# Reading a minibinder's interface with a FixH family protein

The target was a FixH family protein from Alphaproteobacteria, or possibly one domain of it: MLKIISAFRALTAAGALTLSVAAYAAAADYAFEPVSAEIKSGKGSEVAVRLINKATGKPVSGAVLFRTQLDMSPDGMGGMLAEHKAMPAEEPGVYKFHADLSMAGGWALKIMAKVPGEADTVQGTVVFQAK

The starting design was a helical minibinder of 77 residues: SLKDLIEIIKNTKEIMDILEHPKKYFGDDDDRIKMVRKAVIQLAGEILDVINDKGLSKDAKLREIAKKLRIFLKRLQ

In silico complex, binder last:
Amino acid sequence: MLKIISAFRALTAAGALTLSVAAYAAAADYAFEPVSAEIKSGKGSEVAVRLINKATGKPVSGAVLFRTQLDMSPDGMGGMLAEHKAMPAEEPGVYKFHADLSMAGGWALKIMAKVPGEADTVQGTVVFQAK
Amino acid sequence: SLKDLIEIIKNTKEIMDILEHPKKYFGDDDDRIKMVRKAVIQLAGEILDVINDKGLSKDAKLREIAKKLRIFLKRLQ
């Protein structure tokens, strides 16, 4: 009887520690990926990402991308910024922009998002190649 | 190095020619010319950041400036 109670207390203590680890890992459970990694340079280029829940493999809809920056940091020119604006997307988990890309080459979309059910900001960087 | 400085001078002259004679490079593509002018302003900011980087030696600054000018001209073409 006493040995069973001691094992139960040890299990409950381990449960409390797992909660702390789960809270820390919640923002890392998501990934942004390009819808198309090759995009056009010039005015009004379509730039789109898919937000994926890594545990389920499913797209995540309803996220709010509250801060985005599009720059040429992949080519070492992070001060080369592109104007971009969010566009409607019909596909769940897809987030679209129209962007004015001044040059061909590597462009990074840097994202901060609020995901439904997550307390922590979800961050990601997606690299595109403009031609 | 002297090689970096020569490259900086050469590529700066080409960028200035692009700004002074944009139709020579882009024809009547006014949208492209406007975007390129904005990109040159942004390049100047990048170069100023290198100049002001206290963590870089003078030689490293020249090397970085030469690299940014070279990449910029390559990506315009």
């Amino acid at each position: 009887m006493l040995k069973i109670i001691s094992a139960f207390r040890a299990l409950t203590a381990a449960g409390a520690l797992t909660l702390s680890v789960a809270a820390y890992a919640a923002a890392a459970d998501y990934a942004f990926e390009p819808v198309s990694a090759e995009i056009k340079s010039g005015k009004g280029s379509e730039v789109a990402v898919r937000l994926i829940n890594k545990a389920t493999g499913k797209p995540v809809s309803g996220a709010v991308l509250f801060r985005t920056q599009l720059d040429m940091s992949p080519d070492g020119m992070g001060g080369m910024l592109a104007e971009h604006k969010a566009m409607p997307a019909e596909e769940p988990g897809v987030y679209k922009f129209h962007a004015d890309l001044s040059m061909a080459g590597g462009w990074a979309l840097k994202i901060m998002a609020k995901v439904p059910g997550e307390a922590d900001t979800v961050q990601g960087t997606v690299v595109f190649q403009a031609k | 190095s002297l090689k970096d400085l020569i490259e900086i001078i050469k590529n700066t002259k080409e960028i200035m020619d692009i700004l002074e004679h944009p139709k020579k490079y882009f024809g009547d593509d006014d949208d492209r010319i406007k975007m390129v002018r904005k990109a040159v302003i942004q390049l100047a900011g990048e170069i100023l950041d290198v100049i002001n980087d206290k963590g870089l030696s003078k030689d490293a600054k020249l090397r970085e400036i030469a690299k940014k000018l070279r990449i910029f001209l390559k990506r315009l073409q």

The site consisted mostly of target loops. One, from Asp75 to Leu81, offered exposed backbone and the nonpolar side chains of Met77 and Met80. The stretch from Asp100 to Gly105 supplied Met103, and Gly42 and Lys43 lay alongside it.

The binder met this surface with helix 3, carrying Met35, Gln42 and Glu46, and helix 4, carrying Lys68, Ile71, Phe72, Arg75 and Leu76. All structures and binding outcomes here were computed, with no affinity measurements behind them. Each design was built from and compared with the baseline, the best design up to that point.

## 1. Glu46 to Lys

Changing Glu46 to Lys in helix 3 was predicted to impair binding severely. The glutamate had rested against target Met77 and Gly79 and hydrogen-bonded to the backbone of Gly78, Gly79 and Met80. With lysine, the binder could not be placed reliably. A positive charge may be unwelcome beside those backbone NH groups.

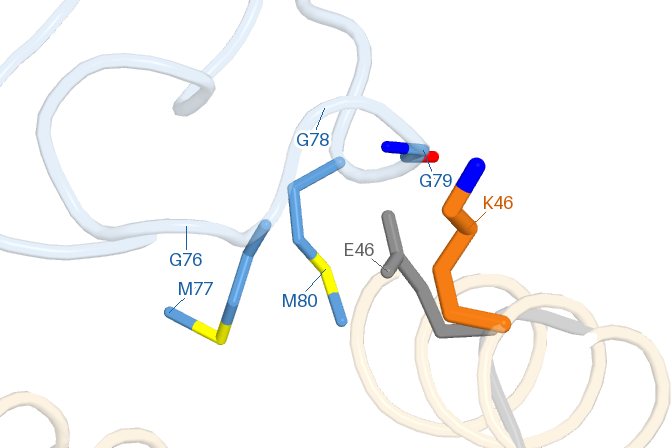
Glu46 to Lys, overlaid on the baseline pose, with the old side chain gray, the new one orange and target Gly76 through Met80 blue. Here and below, any dashes link polar atoms that lie close in one sampled model; a bond that most other predictions lack is treated as absent in the text.

## 2. Thr12 to Val and Ile71 to Thr

The combination of Thr12 to Val and Ile71 to Thr was favored by the calculation, and both substitutions entered the baseline. Position 12, in helix 1, made no lasting target contact before or after. At position 71, the smaller, more polar threonine lay against target Met77, as isoleucine had. The contacts did not reveal which substitution helped, or why.

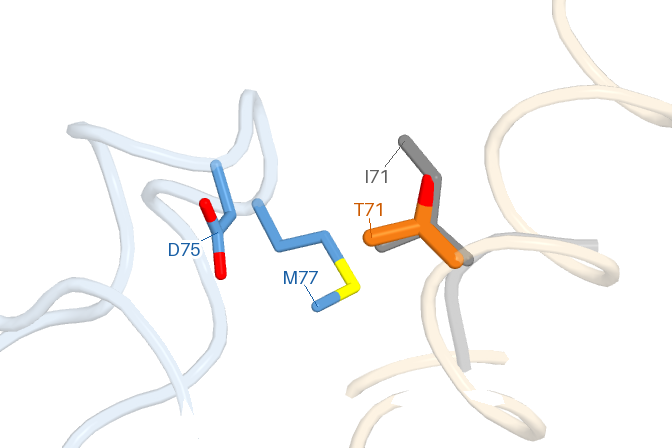
Ile71 to Thr beside target Asp75 and Met77.

## 3. Lys38 to Arg and Leu76 to Phe

Pairing Lys38 to Arg with Leu76 to Phe gave a much poorer predicted binder. In the baseline, Lys38 of helix 3 formed a salt bridge with target Glu83, while Leu76 grazed target Ser102 and Met103. The new design had no dependable binding geometry. Both substitutions preserved chemical character but added bulk, so either might have spoiled the fit.

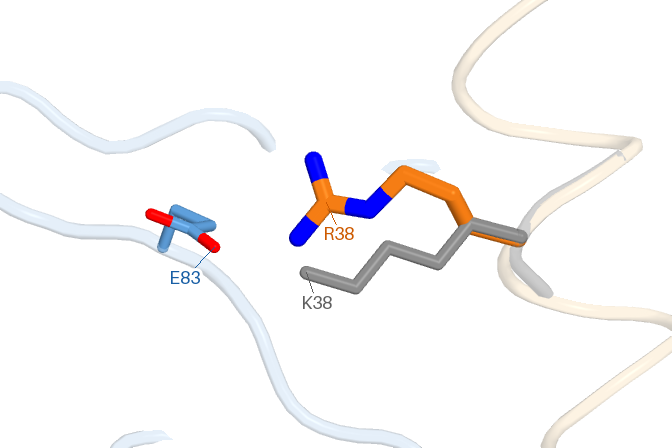
Lys38 to Arg, overlaid on the baseline pose, with target Glu83.

## 4. Ala39 to Met

Ala39 to Met, in helix 3, was strongly disfavored by the calculation. Alanine had only brushed target Met80 and Ser102, and methionine left the complex uncertain. That light contact may have reflected a tight space with room for little more than a methyl group.

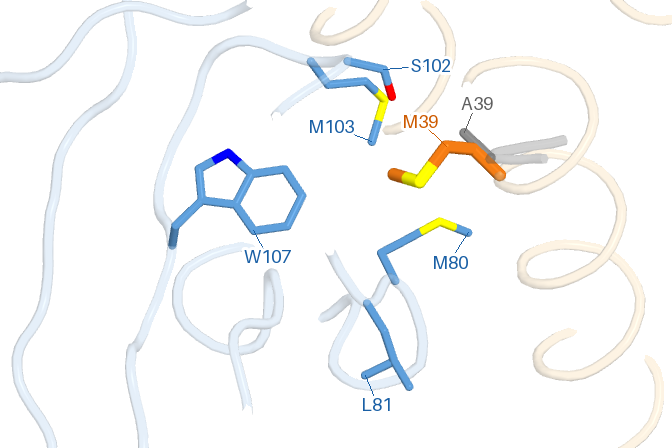
Ala39 to Met among target Met80, Leu81, Ser102, Met103 and Trp107.

## 5. Glu46 to Trp

The design carrying Glu46 to Trp was a far poorer predicted binder. Tryptophan still touched target Met77 and Gly79 but lacked glutamate's backbone hydrogen bonds. Binder Lys68 also lost its hydrogen bond to target Gly76, and binder Arg75 its contact with target Ala104, although binder Phe72 now reached target Met77. The broad ring probably disturbed how the helices sat on the loops.

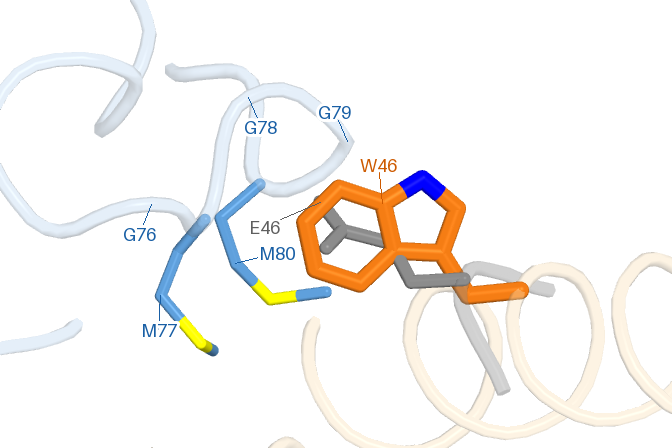
Glu46 to Trp against the target loop from Gly76 to Met80.

## 6. Ala39 to Asn

Ala39 to Asn was predicted to impair binding greatly. Alanine's glancing contacts with target Met80 and Ser102 gave way to a binder with no trustworthy placement. Since polar asparagine and nonpolar methionine both fared badly, size seemed a likelier cause than polarity.

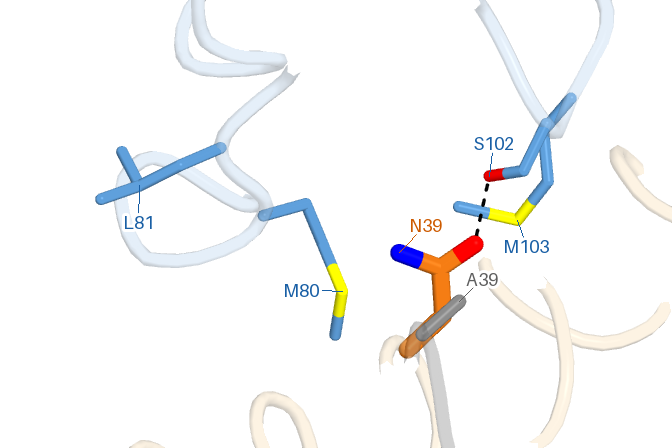
Ala39 to Asn near target Met80, Leu81, Ser102 and Met103.

## 7. Met35 to Ala and Leu56 to Ala

Together, Met35 to Ala and Leu56 to Ala were heavily disfavored by the calculation. Met35 had bridged target Gly42 and Lys43 on one side and Asp100, Leu101 and Ser102 on the other. Alanine reached only Ser102, and the binder shifted. The lost packing was a plausible cause, but the substitution at loop position 56, which had no persistent target contact, could also have affected the binder's fold.

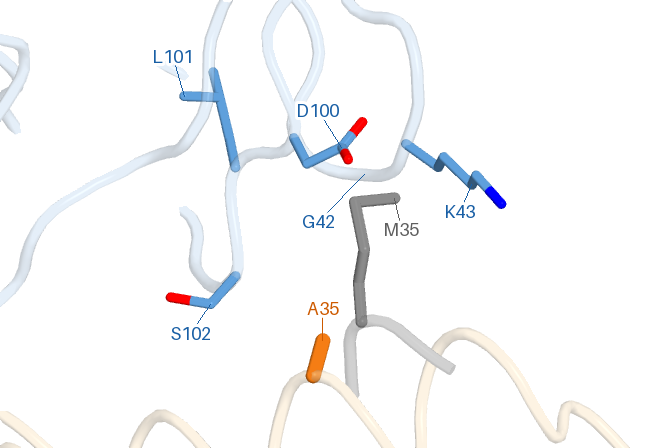
Met35 to Ala with target Gly42, Lys43 and Asp100 through Ser102.

## 8. Asn11 to Met

Asn11 to Met left predicted binding essentially unchanged and was not carried forward. Neither side chain at this helix 1 position engaged the target consistently, which may explain why trading an amide for a nonpolar group mattered so little.

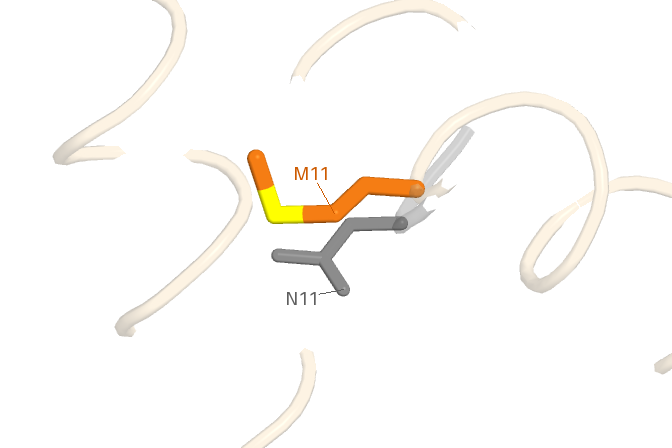
Asn11 to Met, with no target residue near enough to draw.

## 9. Asp53 to Tyr

Changing Asp53 to Tyr, in a binder loop, produced a much poorer predicted binder. Aspartate had no stable contact with the target, yet with tyrosine no convincing complex emerged. The contacts did not explain this, though an effect on the loop's shape was conceivable.

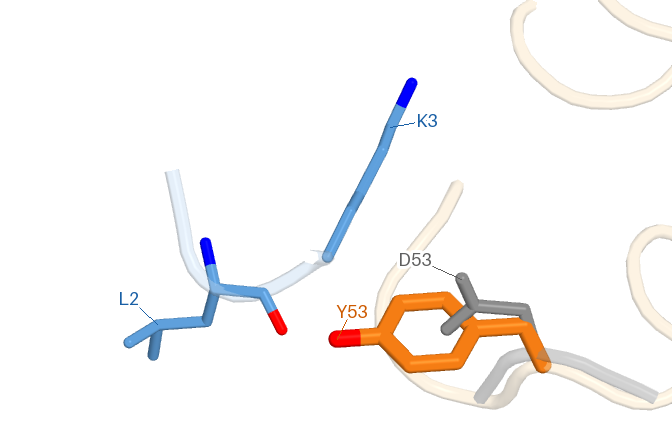
Asp53 to Tyr, overlaid on the baseline pose, with target Leu2 and Lys3.

## 10. Val36 to Leu and Phe72 to Tyr

Val36 to Leu with Phe72 to Tyr was predicted to impair binding sharply, and the binder's position became uncertain. Phe72 had nestled against target Met80 and Met103, a nonpolar setting where an added hydroxyl could be costly to bury. Val36 in helix 3 had no regular target contact, but enlarging it might have strained the binder's own packing. The two effects could not be separated.

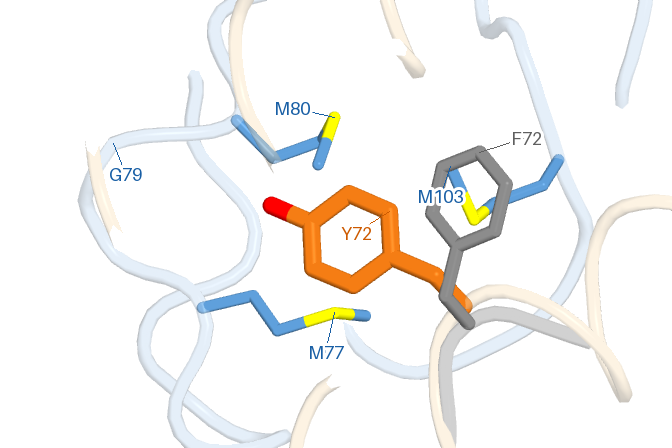
Phe72 to Tyr, overlaid on the baseline pose, with target Met77, Gly79, Met80 and Met103.

## 11. Glu46 to Phe

Glu46 to Phe was strongly disfavored by the calculation. No reliable arrangement replaced glutamate's hold on target Met77 through Met80. Taken with tryptophan, this suggested that rigid aromatic rings fitted poorly against the loop.

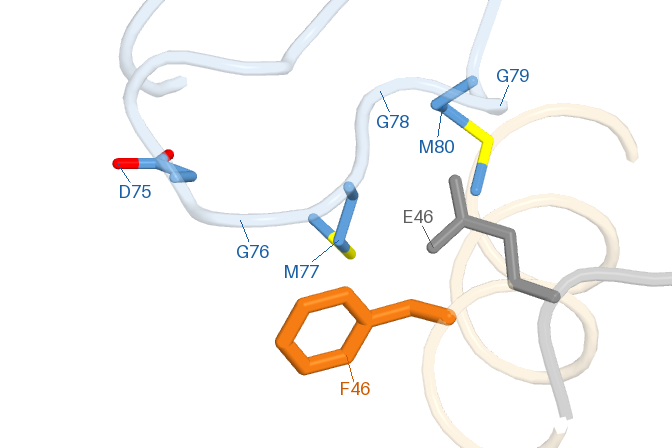
Glu46 to Phe, overlaid on the baseline pose, with target Asp75 through Met80.

## 12. Lys68 to Arg

Lys68 to Arg, in helix 4, made a poorer predicted binder. Lysine had donated a hydrogen bond to the backbone of target Gly76, whereas arginine merely skimmed Gly76 and Met77. The charge was the same, so the reach and shape of the donor probably mattered.

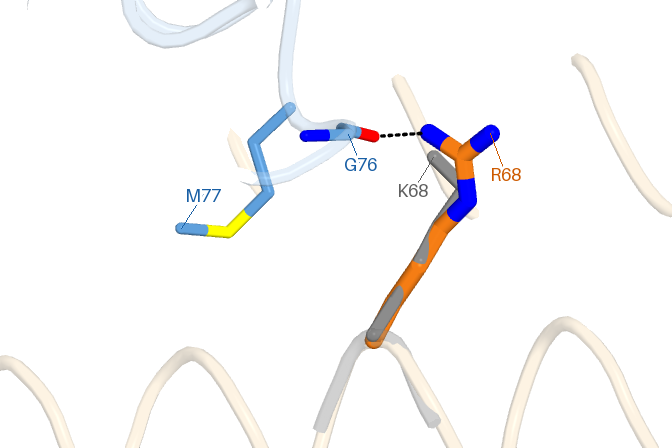
Lys68 to Arg next to target Gly76 and Met77.

## 13. Glu46 to Ser

Glu46 to Ser was predicted to impair binding, though less than lysine or the aromatics had. Serine kept only a faint contact with target Gly79, giving up both the packing and the backbone hydrogen bonds. It was apparently too short to engage the loop.

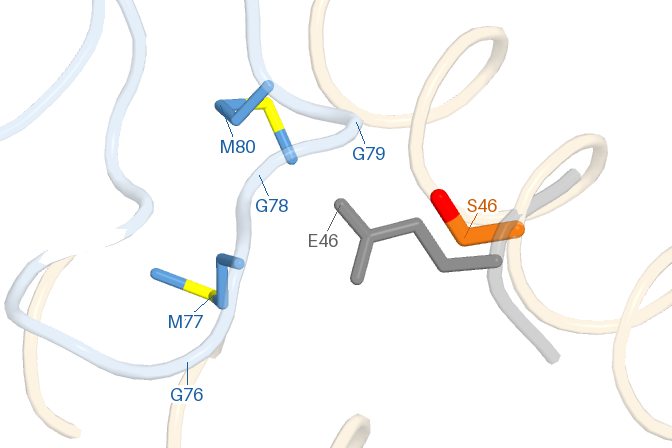
Glu46 to Ser facing target Gly76 through Met80.

## 14. Met35 to Leu

Met35 to Leu was predicted to improve binding and joined Val12 and Thr71 in the baseline. Leucine retained the contacts with target Gly42, Lys43, Asp100 and Ser102 but not Leu101, and binder Arg32 gained a hydrogen bond to target Ser41. The branched, less flexible side chain may have seated this end of helix 3 more snugly.

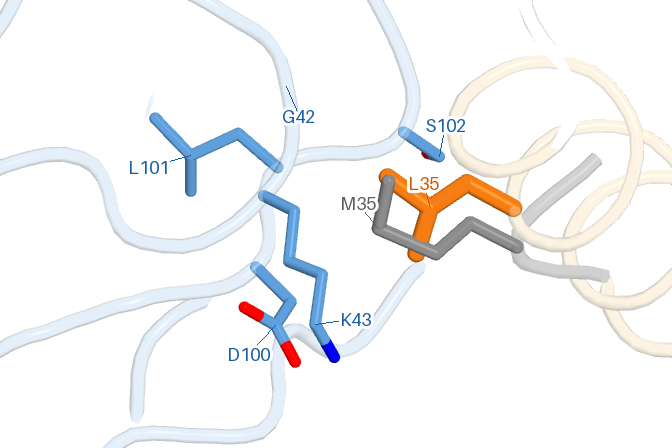
Met35 to Leu among target Gly42, Lys43 and Asp100 through Ser102.

## 15. Leu43 to Gly and Leu76 to Ala

The pair Leu43 to Gly and Leu76 to Ala was disfavored by the calculation. Position 43 stayed in marginal contact with target Met80, and Ala76 actually settled against target Met103, which leucine had only grazed in this baseline. Target contacts therefore did not account for the decline. Glycine may have destabilized helix 3, or removing the leucines may have loosened the binder's core.

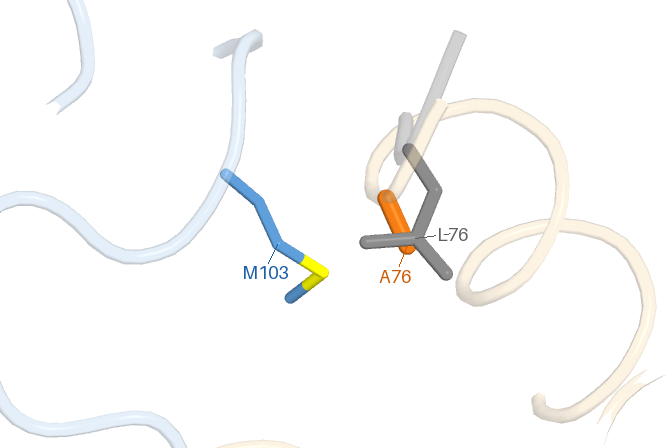
Leu76 to Ala beside target Met103.

## 16. Glu46 to Met

Glu46 to Met gave a better predicted binder, which became the baseline. Methionine gave up the backbone hydrogen bonds but lay along target Met77, Gly79 and now Met80, while binder Ala39 also closed onto Met80. Those hydrogen bonds were thus dispensable in the model. A long, flexible, uncharged chain probably compensated by conforming to the methionine-rich loop, as a cation, a ring or a short serine could not.

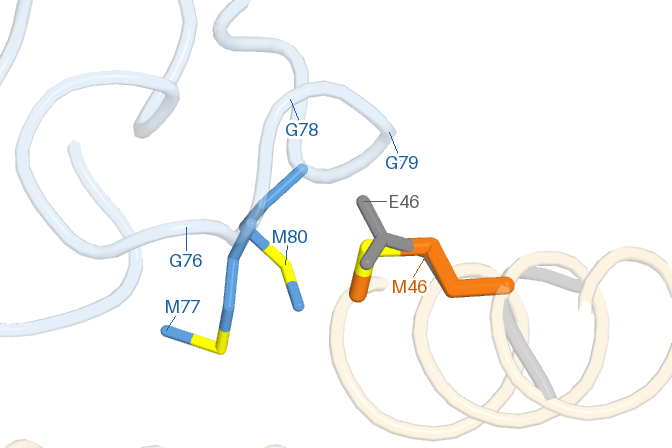
Glu46 to Met alongside target Gly76 through Met80.

## 17. Leu35 to Phe and Phe72 to Val

Combining Leu35 to Phe with Phe72 to Val was predicted to impair binding severely. Phe35 touched the same target residues as leucine, but Val72 hardly reached target Met77, Met80 and Met103. Binder Asp31 lost contact with target Lys43, and binder Arg75 lost both its packing and its main-chain hydrogen bond with target Ala104. Removing the ring from Met80 and Met103 was a likely contributor, although crowding at position 35 could not be excluded.

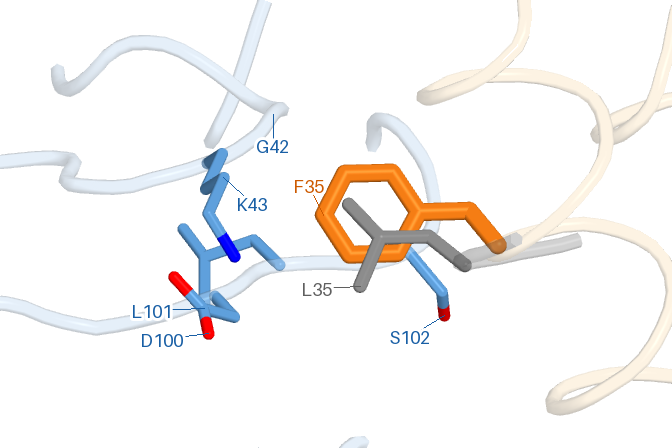
Leu35 to Phe with target Gly42, Lys43 and Asp100 through Ser102.

## 18. Leu35 to Gly and Met46 to Asp

Leu35 to Gly with Met46 to Asp yielded a far poorer predicted binder, with no credible placement on the target. Glycine removed the side chain that had spanned target Lys43 and Ser102, and aspartate put a short, charged group where methionine had met target Met77 and Met80. Either loss of packing, or both, could have been responsible.

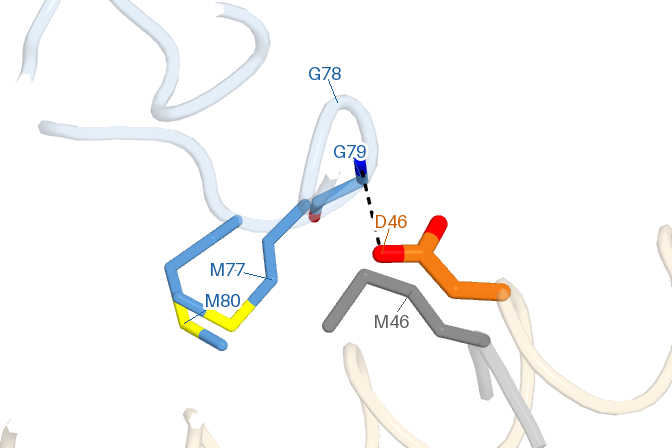
Met46 to Asp near target Met77 through Met80.

## What the target wants from a binder

Design 16 was the best overall and a far better predicted binder than the start. It carried Thr12 to Val, Met35 to Leu, Glu46 to Met and Ile71 to Thr, and its interface was modelled with confidence.

Its sequence was: SLKDLIEIIKNVKEIMDILEHPKKYFGDDDDRIKLVRKAVIQLAGMILDVINDKGLSKDAKLREIAKKLRTFLKRLQ

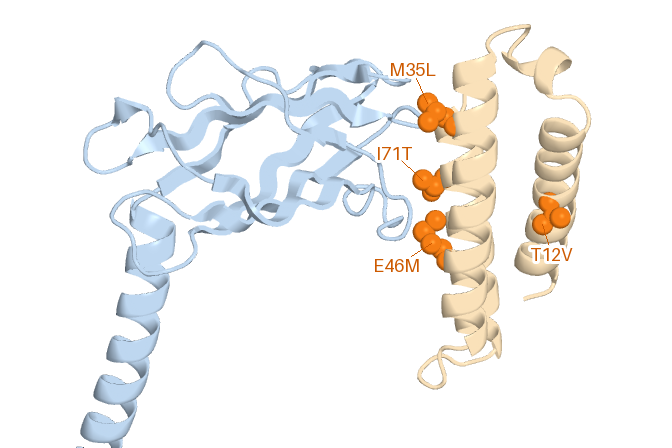
The whole final complex, with the target pale blue, the binder pale orange and the side chains that differ from the start as orange spheres.

The predictions favored well-fitted nonpolar side chains over the target's Met77, Met80 and Met103. Flexible methionine was the preferred residue of those tried at binder position 46, and the ring of Phe72 spanned Met80 and Met103, flanked by binder Thr71 and Leu76. Position 39 did best as a small alanine. Position 35 favored a medium-sized aliphatic leucine between the target's Gly42 and Asp100 segments.

Polar contacts surrounded this packing. Binder Lys38 and Arg75 formed salt bridges with target Glu83 and Asp75, respectively, while binder Gln42, Lys68 and Arg75 hydrogen-bonded to the target backbone at Leu81, Gly76 and Ala104. Of these, only Lys68 was varied alone, and lysine was preferred to arginine.

The predictions argued against lysine, aromatics or a short side chain at binder position 46, larger residues at 39, and tyrosine at loop position 53. Designs that stripped position 35 or made it aromatic, or that replaced Phe72 or Leu76, were also disfavored, although that evidence came only from paired substitutions.